Designing a minibinder against a MarR family regulator

The site on this MarR family transcriptional regulator from Chlorobiaceae posed a problem of mixed chemistry. Its helices presented aliphatic and aromatic side chains among charged ones, so a binder had to cover greasy surface without stripping water from charges it could not pair with.

Target sequence: MDSQAYTVKGLLGHELGVTSGVLRKVFASRIREHAKGISPEQLAVLVRLSSGEGFHQNEIAEYVLKDDATITRILDSLEEKGLAGRKRSVEDRRSNIAFITPEGRSLVERVFPLIVDLHKELVSGIDPLDVARVVTILGLVRNNALGLN

Starting binder, 72 residues long: GILSYDEMKFLVNNGKDVLKKAGKDSPAGKEFKKLIKKFENGEELTEEEQDQFIDLLNIFYAILYLLYFFSN

Folding the sequences together gives this model.
Amino acid sequence: MDSQAYTVKGLLGHELGVTSGVLRKVFASRIREHAKGISPEQLAVLVRLSSGEGFHQNEIAEYVLKDDATITRILDSLEEKGLAGRKRSVEDRRSNIAFITPEGRSLVERVFPLIVDLHKELVSGIDPLDVARVVTILGLVRNNALGLN
Amino acid sequence: GILSYDEMKFLVNNGKDVLKKAGKDSPAGKEFKKLIKKFENGEELTEEEQDQFIDLLNIFYAILYLLYFFSN
Repeated sequence: MDSQAYTVKGLLGHELGVTSGVLRKVFASRIREHAKGISPEQLAVLVRLSSGEGFHQNEIAEYVLKDDATITRILDSLEEKGLAGRKRSVEDRRSNIAFITPEGRSLVERVFPLIVDLHKELVSGIDPLDVARVVTILGLVRNNALGLN
Repeated sequence: GILSYDEMKFLVNNGKDVLKKAGKDSPAGKEFKKLIKKFENGEELTEEEQDQFIDLLNIFYAILYLLYFFSN
């Protein structure tokens, strides 16, 4: 195995992994006081639920890029905490609709602006066109990866 | 400053991709869609509308930030 070629081919993945790790720590620190006991993945589900009247579980799974078992675990936890609920679908008796509670919406309203402010801080001094270019490039890389087995 | 047509076109194309992922039906998504449609209809966005577009884009980047967290 050519270790030199492997190192060069993995440089993008290295930068993504290191940057993601640093961002995760800064994100957790910024929201800690306002989201005690809430994981980033739980928060992402709440943000999705706050954008509408209710969603089937597979819609949530697609949004947060997680499998159904993971979403069920997240929804169980959010429901136990009173931040989300589930009700039977009128259109499909065998499926449930997940929805945000008033308490969950209040939490999102407190926390989400902190995330927006953090993003603005992280990109401070960077041309908005360059930020958009990075987002586009990462999307292309992700699509290429999803096209591989 | 005021962005050139090509610069604004790039941001609009990026914004369409982001809007598709982050949720079209939110109040922020509906407002973003209005600005995208105005630009696509051949109308120029004012400096104020360009600033608004960038502010909305930052909101959707924050959403993508949450989603990117879960890809690892």

The structures and binding effects here were predicted, not measured, and may be mistaken.

At the start, binder helix 1 lay against target L129, A132, R133 and T136, while binder helix 3 ran past target H119 and F112 toward F27, R24 and P40. Each design made swaps in the best binder so far, called the reference, and was compared with it.

The first design, V18M/I63V, was predicted to leave binding essentially unchanged and was not kept. Position 18 in helix 1 had no lasting contact with the target as either residue. In helix 3, valine met target F112 as isoleucine had, which suggested that this contact could spare a carbon.

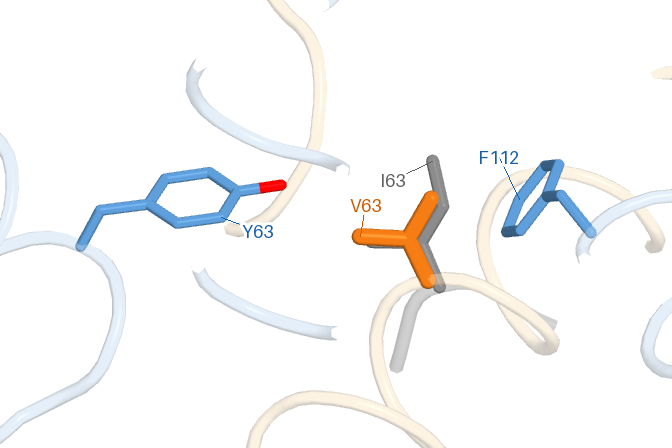
Binder swap I63V near target Y63 and F112, with the old side chain gray, the new one orange and target residues blue. Throughout, dashed lines are the polar contacts of just the one model drawn; the text goes by what most predictions agree on, which may be fewer bonds.

L66E/F70D was predicted to destabilize the complex severely. Binder L66 had rested against target F27, V47 and I115, and binder F70 against target P40, but the variant could not be placed reliably. Burying carboxylates on this nonpolar surface was probably too costly, although the share of each swap was unknown.

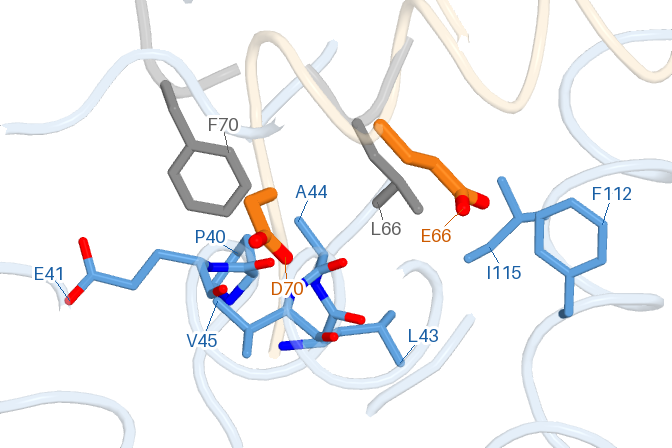
Binder swaps L66E/F70D laid onto the earlier design's pose, with target P40, L43, A44 and I115.

L11W/F69Y was predicted to impair binding greatly, and again no dependable binding mode emerged. Binder L11 had touched target L129, while binder F69 had lain against target L23 and R24, with a backbone hydrogen bond to the latter. Either the bulky indole or the added hydroxyl might have been hard to accommodate.

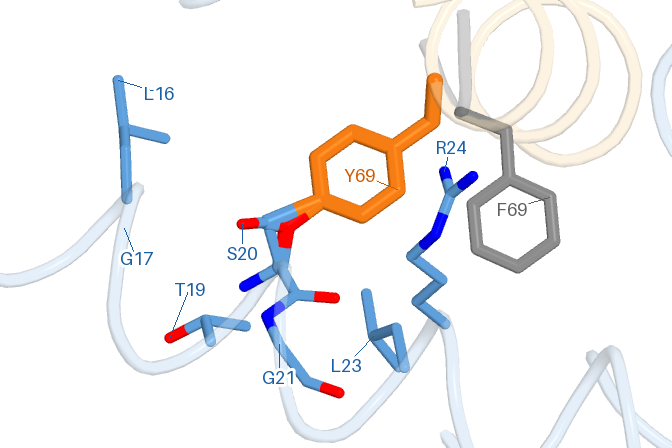
Binder swap F69Y with target S20, L23 and R24 among its neighbors.

F10L/I63M was predicted to improve binding and became the reference. Binder L10 kept the phenylalanine's partners, target A132 and R133, and binder M63 stayed on target F112. Elsewhere, binder L66 reached target L43, binder Y68 met target L65, and binder N72 hydrogen-bonded to target K66. A smaller or more flexible side chain may have let the helices settle better, but this design did not separate the swaps.

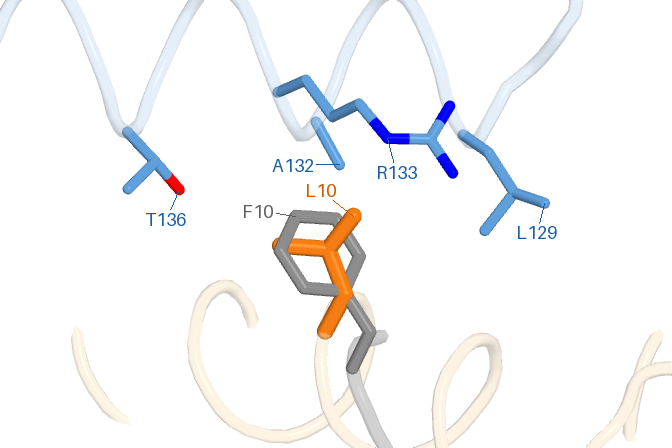
Binder swap F10L beside target L129, A132, R133 and T136.

L66F/S71L made no appreciable difference to predicted binding, so the reference stood. The ring at 66 kept leucine's contacts with target L43, A44 and V47 and added F112 and I115. Binder S71 had touched target P40 and E41; leucine met target E41, A44 and V64 and formed a backbone hydrogen bond to K66. Losses elsewhere, including binder N72's hydrogen bond, may have offset these gains.

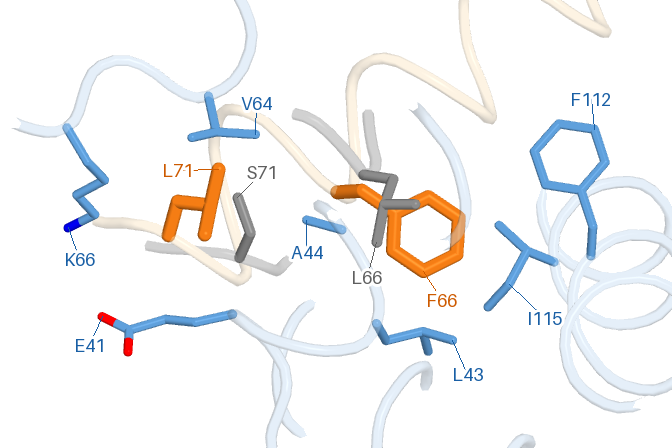
Binder swaps L66F/S71L among target E41, L43, A44, V64, K66 and F112.

L67E was predicted to impair binding. The leucine had nestled against target Y63 and V64, whereas glutamate only grazed Y63. A charged group was probably a poor cover for this hydrophobic patch, and a new hydrogen bond from binder Y65 to target H119 did not make up the difference.

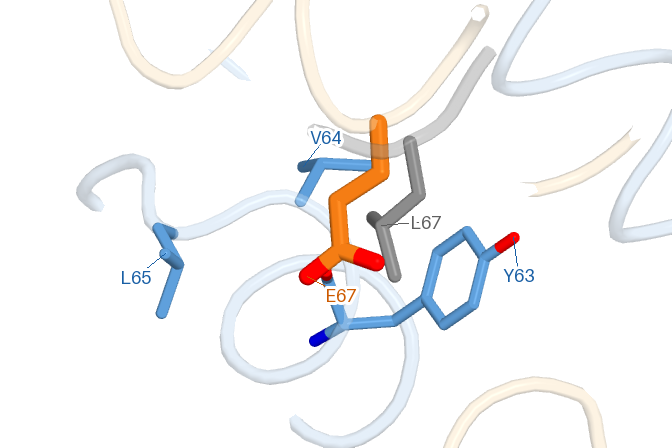
Binder swap L67E next to target Y63, V64 and L65.

With L66F alone, the complex was predicted to be about as stable as the reference, which was retained. Phenylalanine kept target L43 and V47 and exchanged A44 for I115, apparently an even trade of nonpolar contacts.

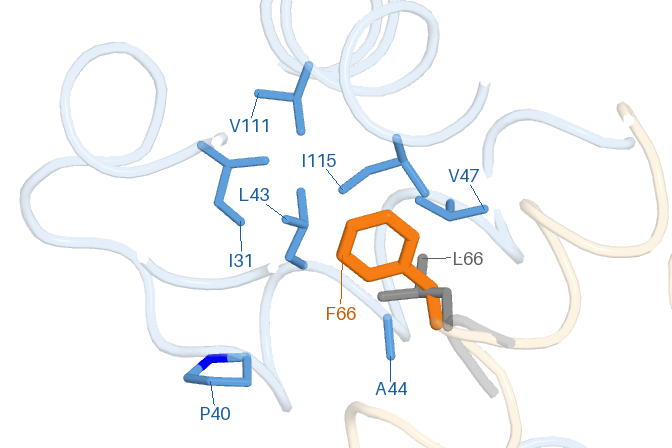
Binder swap L66F with target L43, A44, V47 and I115.

L11Y/I59S was predicted to destabilize the complex sharply, leaving no trustworthy placement. Binder L11 had contacted target L129, and binder I59 had only brushed target F112 and V116. Both designs with a large aromatic at 11 had now fared badly, hinting at limited room, but each carried another swap that could have been responsible.

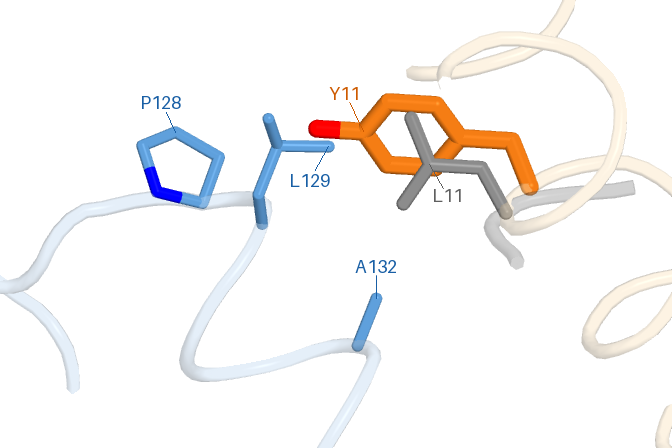
Binder swap L11Y near target P128, L129 and A132.

S71K/N72Y was predicted to be roughly neutral and was set aside. Position 71 left target P40 and E41 for L65 and a backbone hydrogen bond to K66. Position 72 gave up its own bond to target K66 and merely skimmed R24. The binder's tip seemed able to trade partners at little cost.

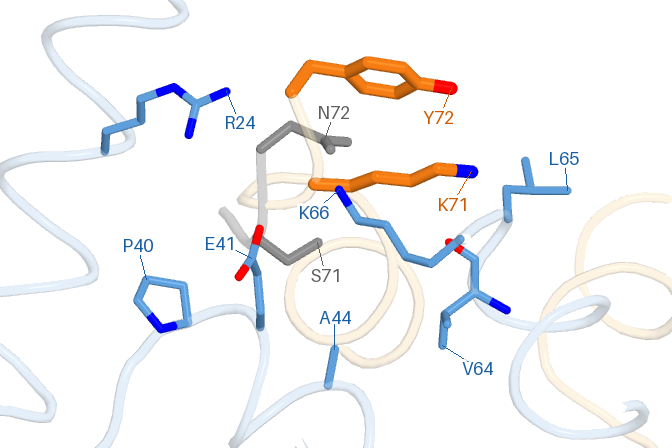
Binder swaps S71K/N72Y with target R24, P40, E41, L65 and K66.

M63I/L66F left predicted binding much as it was and was not adopted. Isoleucine met target F112 as methionine had, and the ring at 66 added target I115 to L43, A44 and V47. Since L66F alone had also been neutral, undoing I63M appeared to cost little, indirect evidence that F10L mattered more in the earlier gain.

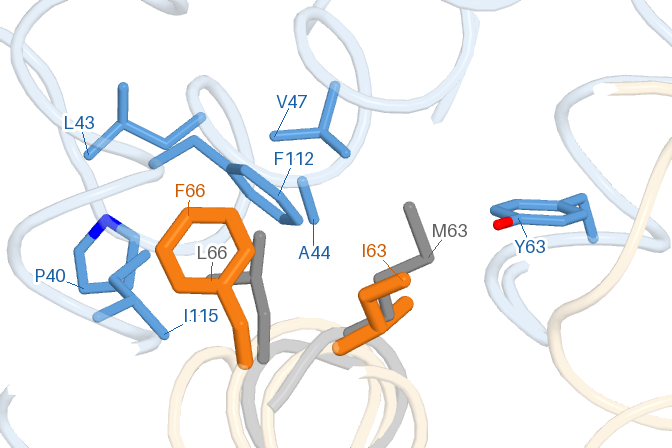
Binder swaps M63I/L66F among target L43, A44, V47, F112 and I115.

F69D was predicted to destabilize the complex. The phenyl ring had lain against target S20 and L23, with a backbone hydrogen bond linking the residue to target R24. Aspartate made only glancing contact with S20 and R24. An acid near an arginine can look attractive, but any attraction apparently failed to repay the lost packing.

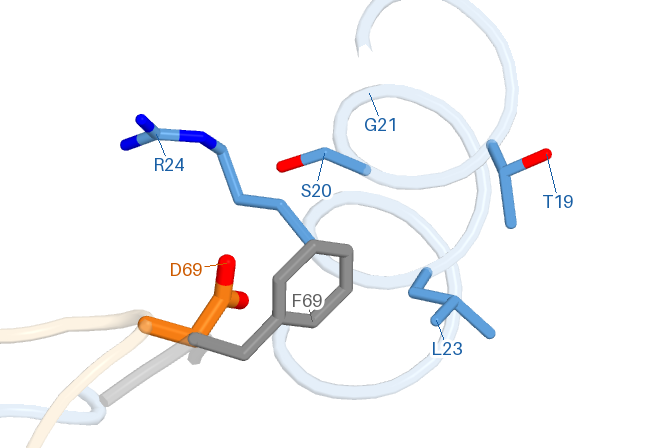
Binder swap F69D beside target S20, L23 and R24.

Y68S was predicted to stabilize the complex and joined F10L/I63M in the reference. Tyrosine had leaned on target L65, whereas serine took over the backbone hydrogen bond to target R24 from binder F69. That neighboring ring now sat among target R24, F27, A28, P40 and E41, and binder L10, N14 and A62 gained target L129, V135 and F112, respectively. Removing bulk may have allowed the whole binder to reseat.

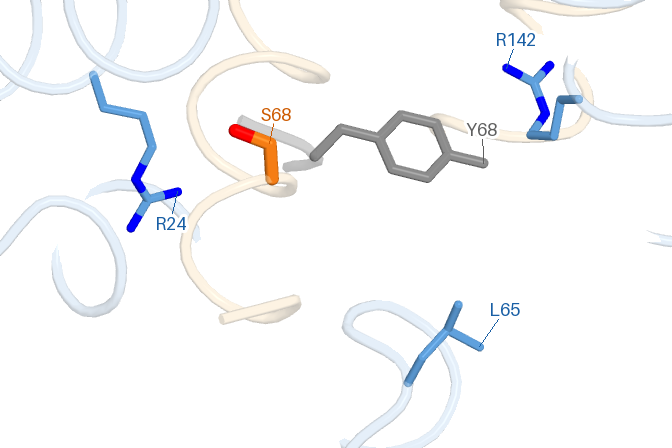
Binder swap Y68S with target R24, L65 and R142.

F69L/N72H was predicted to impair binding relative to this new reference. Leucine held on to target R24 and P40 but lost F27, A28 and E41. Histidine reached target R24, where the asparagine had lacked a steady partner. The smaller side chain at 69 plausibly underfilled its site, though the histidine could also have contributed.

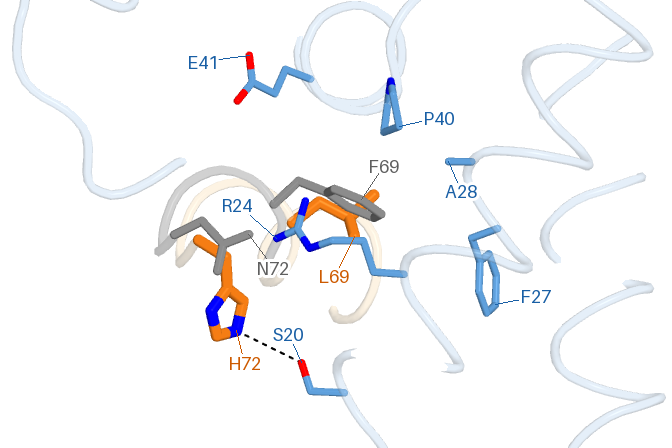
Binder swaps F69L/N72H near target R24, F27, A28, P40 and E41.

F69H was predicted to impair binding severely. Of phenylalanine's partners, histidine retained only target R24, and binder M63 also lost target A44. A flat ring alone was evidently insufficient; the position seemed to need phenylalanine's size and nonpolar character.

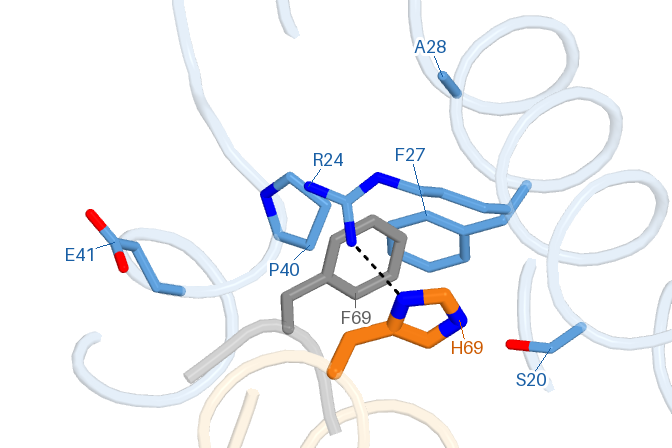
Binder swap F69H with target R24, F27, A28 and P40.

L66F/S71L, made this time in the reference carrying Y68S, was predicted to destabilize the complex. Position 66 traded target A44 and F112 for V47 and V111. Leucine at 71, unlike the unengaged serine, met target E41, A44, V64 and K66, but the backbone hydrogen bond between binder A22 and target Y63 disappeared. The same pair had been neutral before Y68S, so the reseated binder perhaps had less tolerance for bulk.

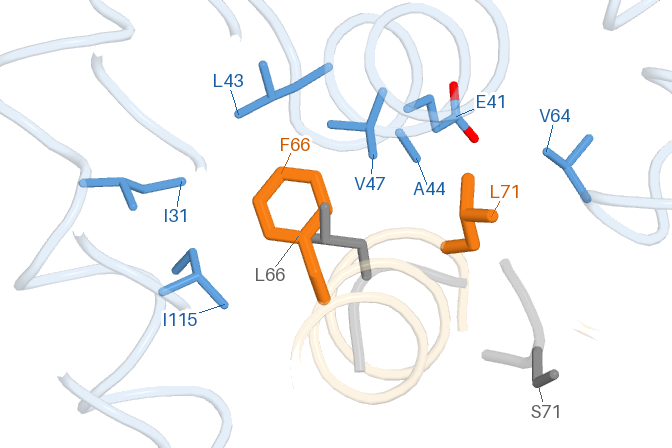
Binder swaps L66F/S71L among target E41, L43, A44, V47, V64 and I115.

N14V/S71L was predicted to improve binding, and both swaps were carried forward. Binder N14 had touched target A132 and V135 and hydrogen-bonded to T136; valine touched only A132. Neither serine nor leucine at 71 engaged the target consistently. The contacts did not explain the gain, and neither swap could be credited alone.

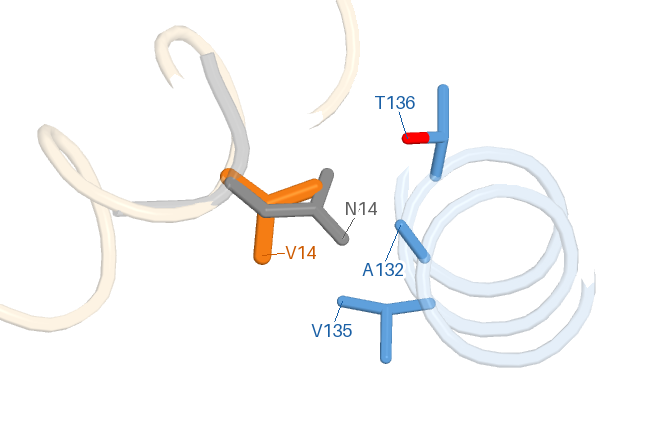
Binder swap N14V beside target A132, V135 and T136.

L66F, applied to this updated reference, was predicted to impair binding. The ring kept target L43, A44, F112 and I115 and added V47 and V111, yet binder M63 lost target A44 and V47, and binder N58 lost target K120. Phenylalanine probably won its extra contacts by displacing the neighboring methionine, a cost not seen in the earlier arrangement.

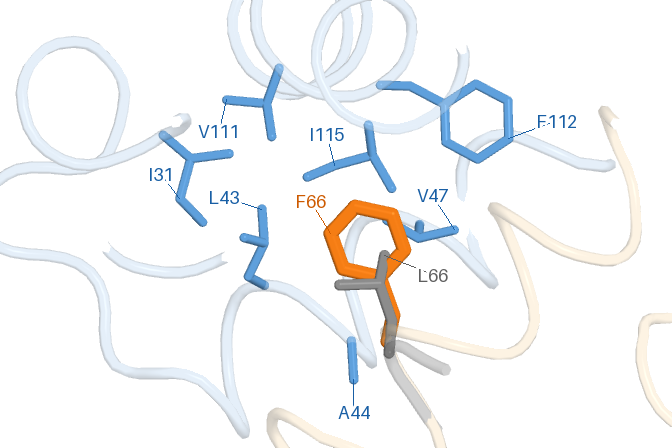
Binder swap L66F with target L43, A44, V47, V111, F112 and I115.

The best design overall therefore carried F10L/N14V/I63M/Y68S/S71L. Together these swaps were predicted to improve binding greatly over the start, and the interface was modelled with confidence.

Final binder sequence: GILSYDEMKLLVNVGKDVLKKAGKDSPAGKEFKKLIKKFENGEELTEEEQDQFIDLLNIFYAMLYLLSFFLN

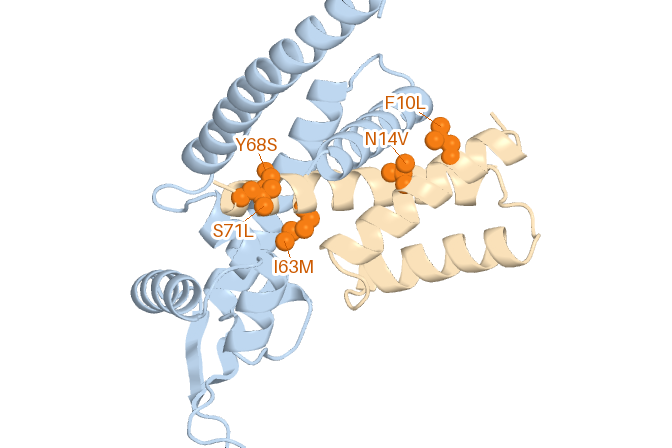
The whole final complex, with the target pale blue, the binder pale orange and side chains that differ from the start as orange spheres.

The predictions favored a largely hydrophobic face on binder helix 3. Its clearest requirement was phenylalanine at 69, against target R24, F27, A28 and P40. Leucine suited 66, beside target L43, A44, F112 and I115, and also 67, on target Y63, while 63 accepted several nonpolar side chains. Binder Y61, A62, Y65 and F70 added packing, and binder N58 hydrogen-bonded to target H119, although none of these was varied alone. Position 68 did better with a small serine than with tyrosine. On helix 1, the favored set was aliphatic: L10, L11 and V14, facing target L129, A132 and R133.

The predictions argued against acids at binder 67 and 69, or at 66 and 70 together, and against histidine at 69. Designs with leucine or tyrosine at 69, or a large aromatic at 11, also lost ground, though only paired swaps tested them. Phenylalanine at 66 was neutral at best, even when it touched more of the target, so nonpolar side chains sized to fit were favored over added bulk.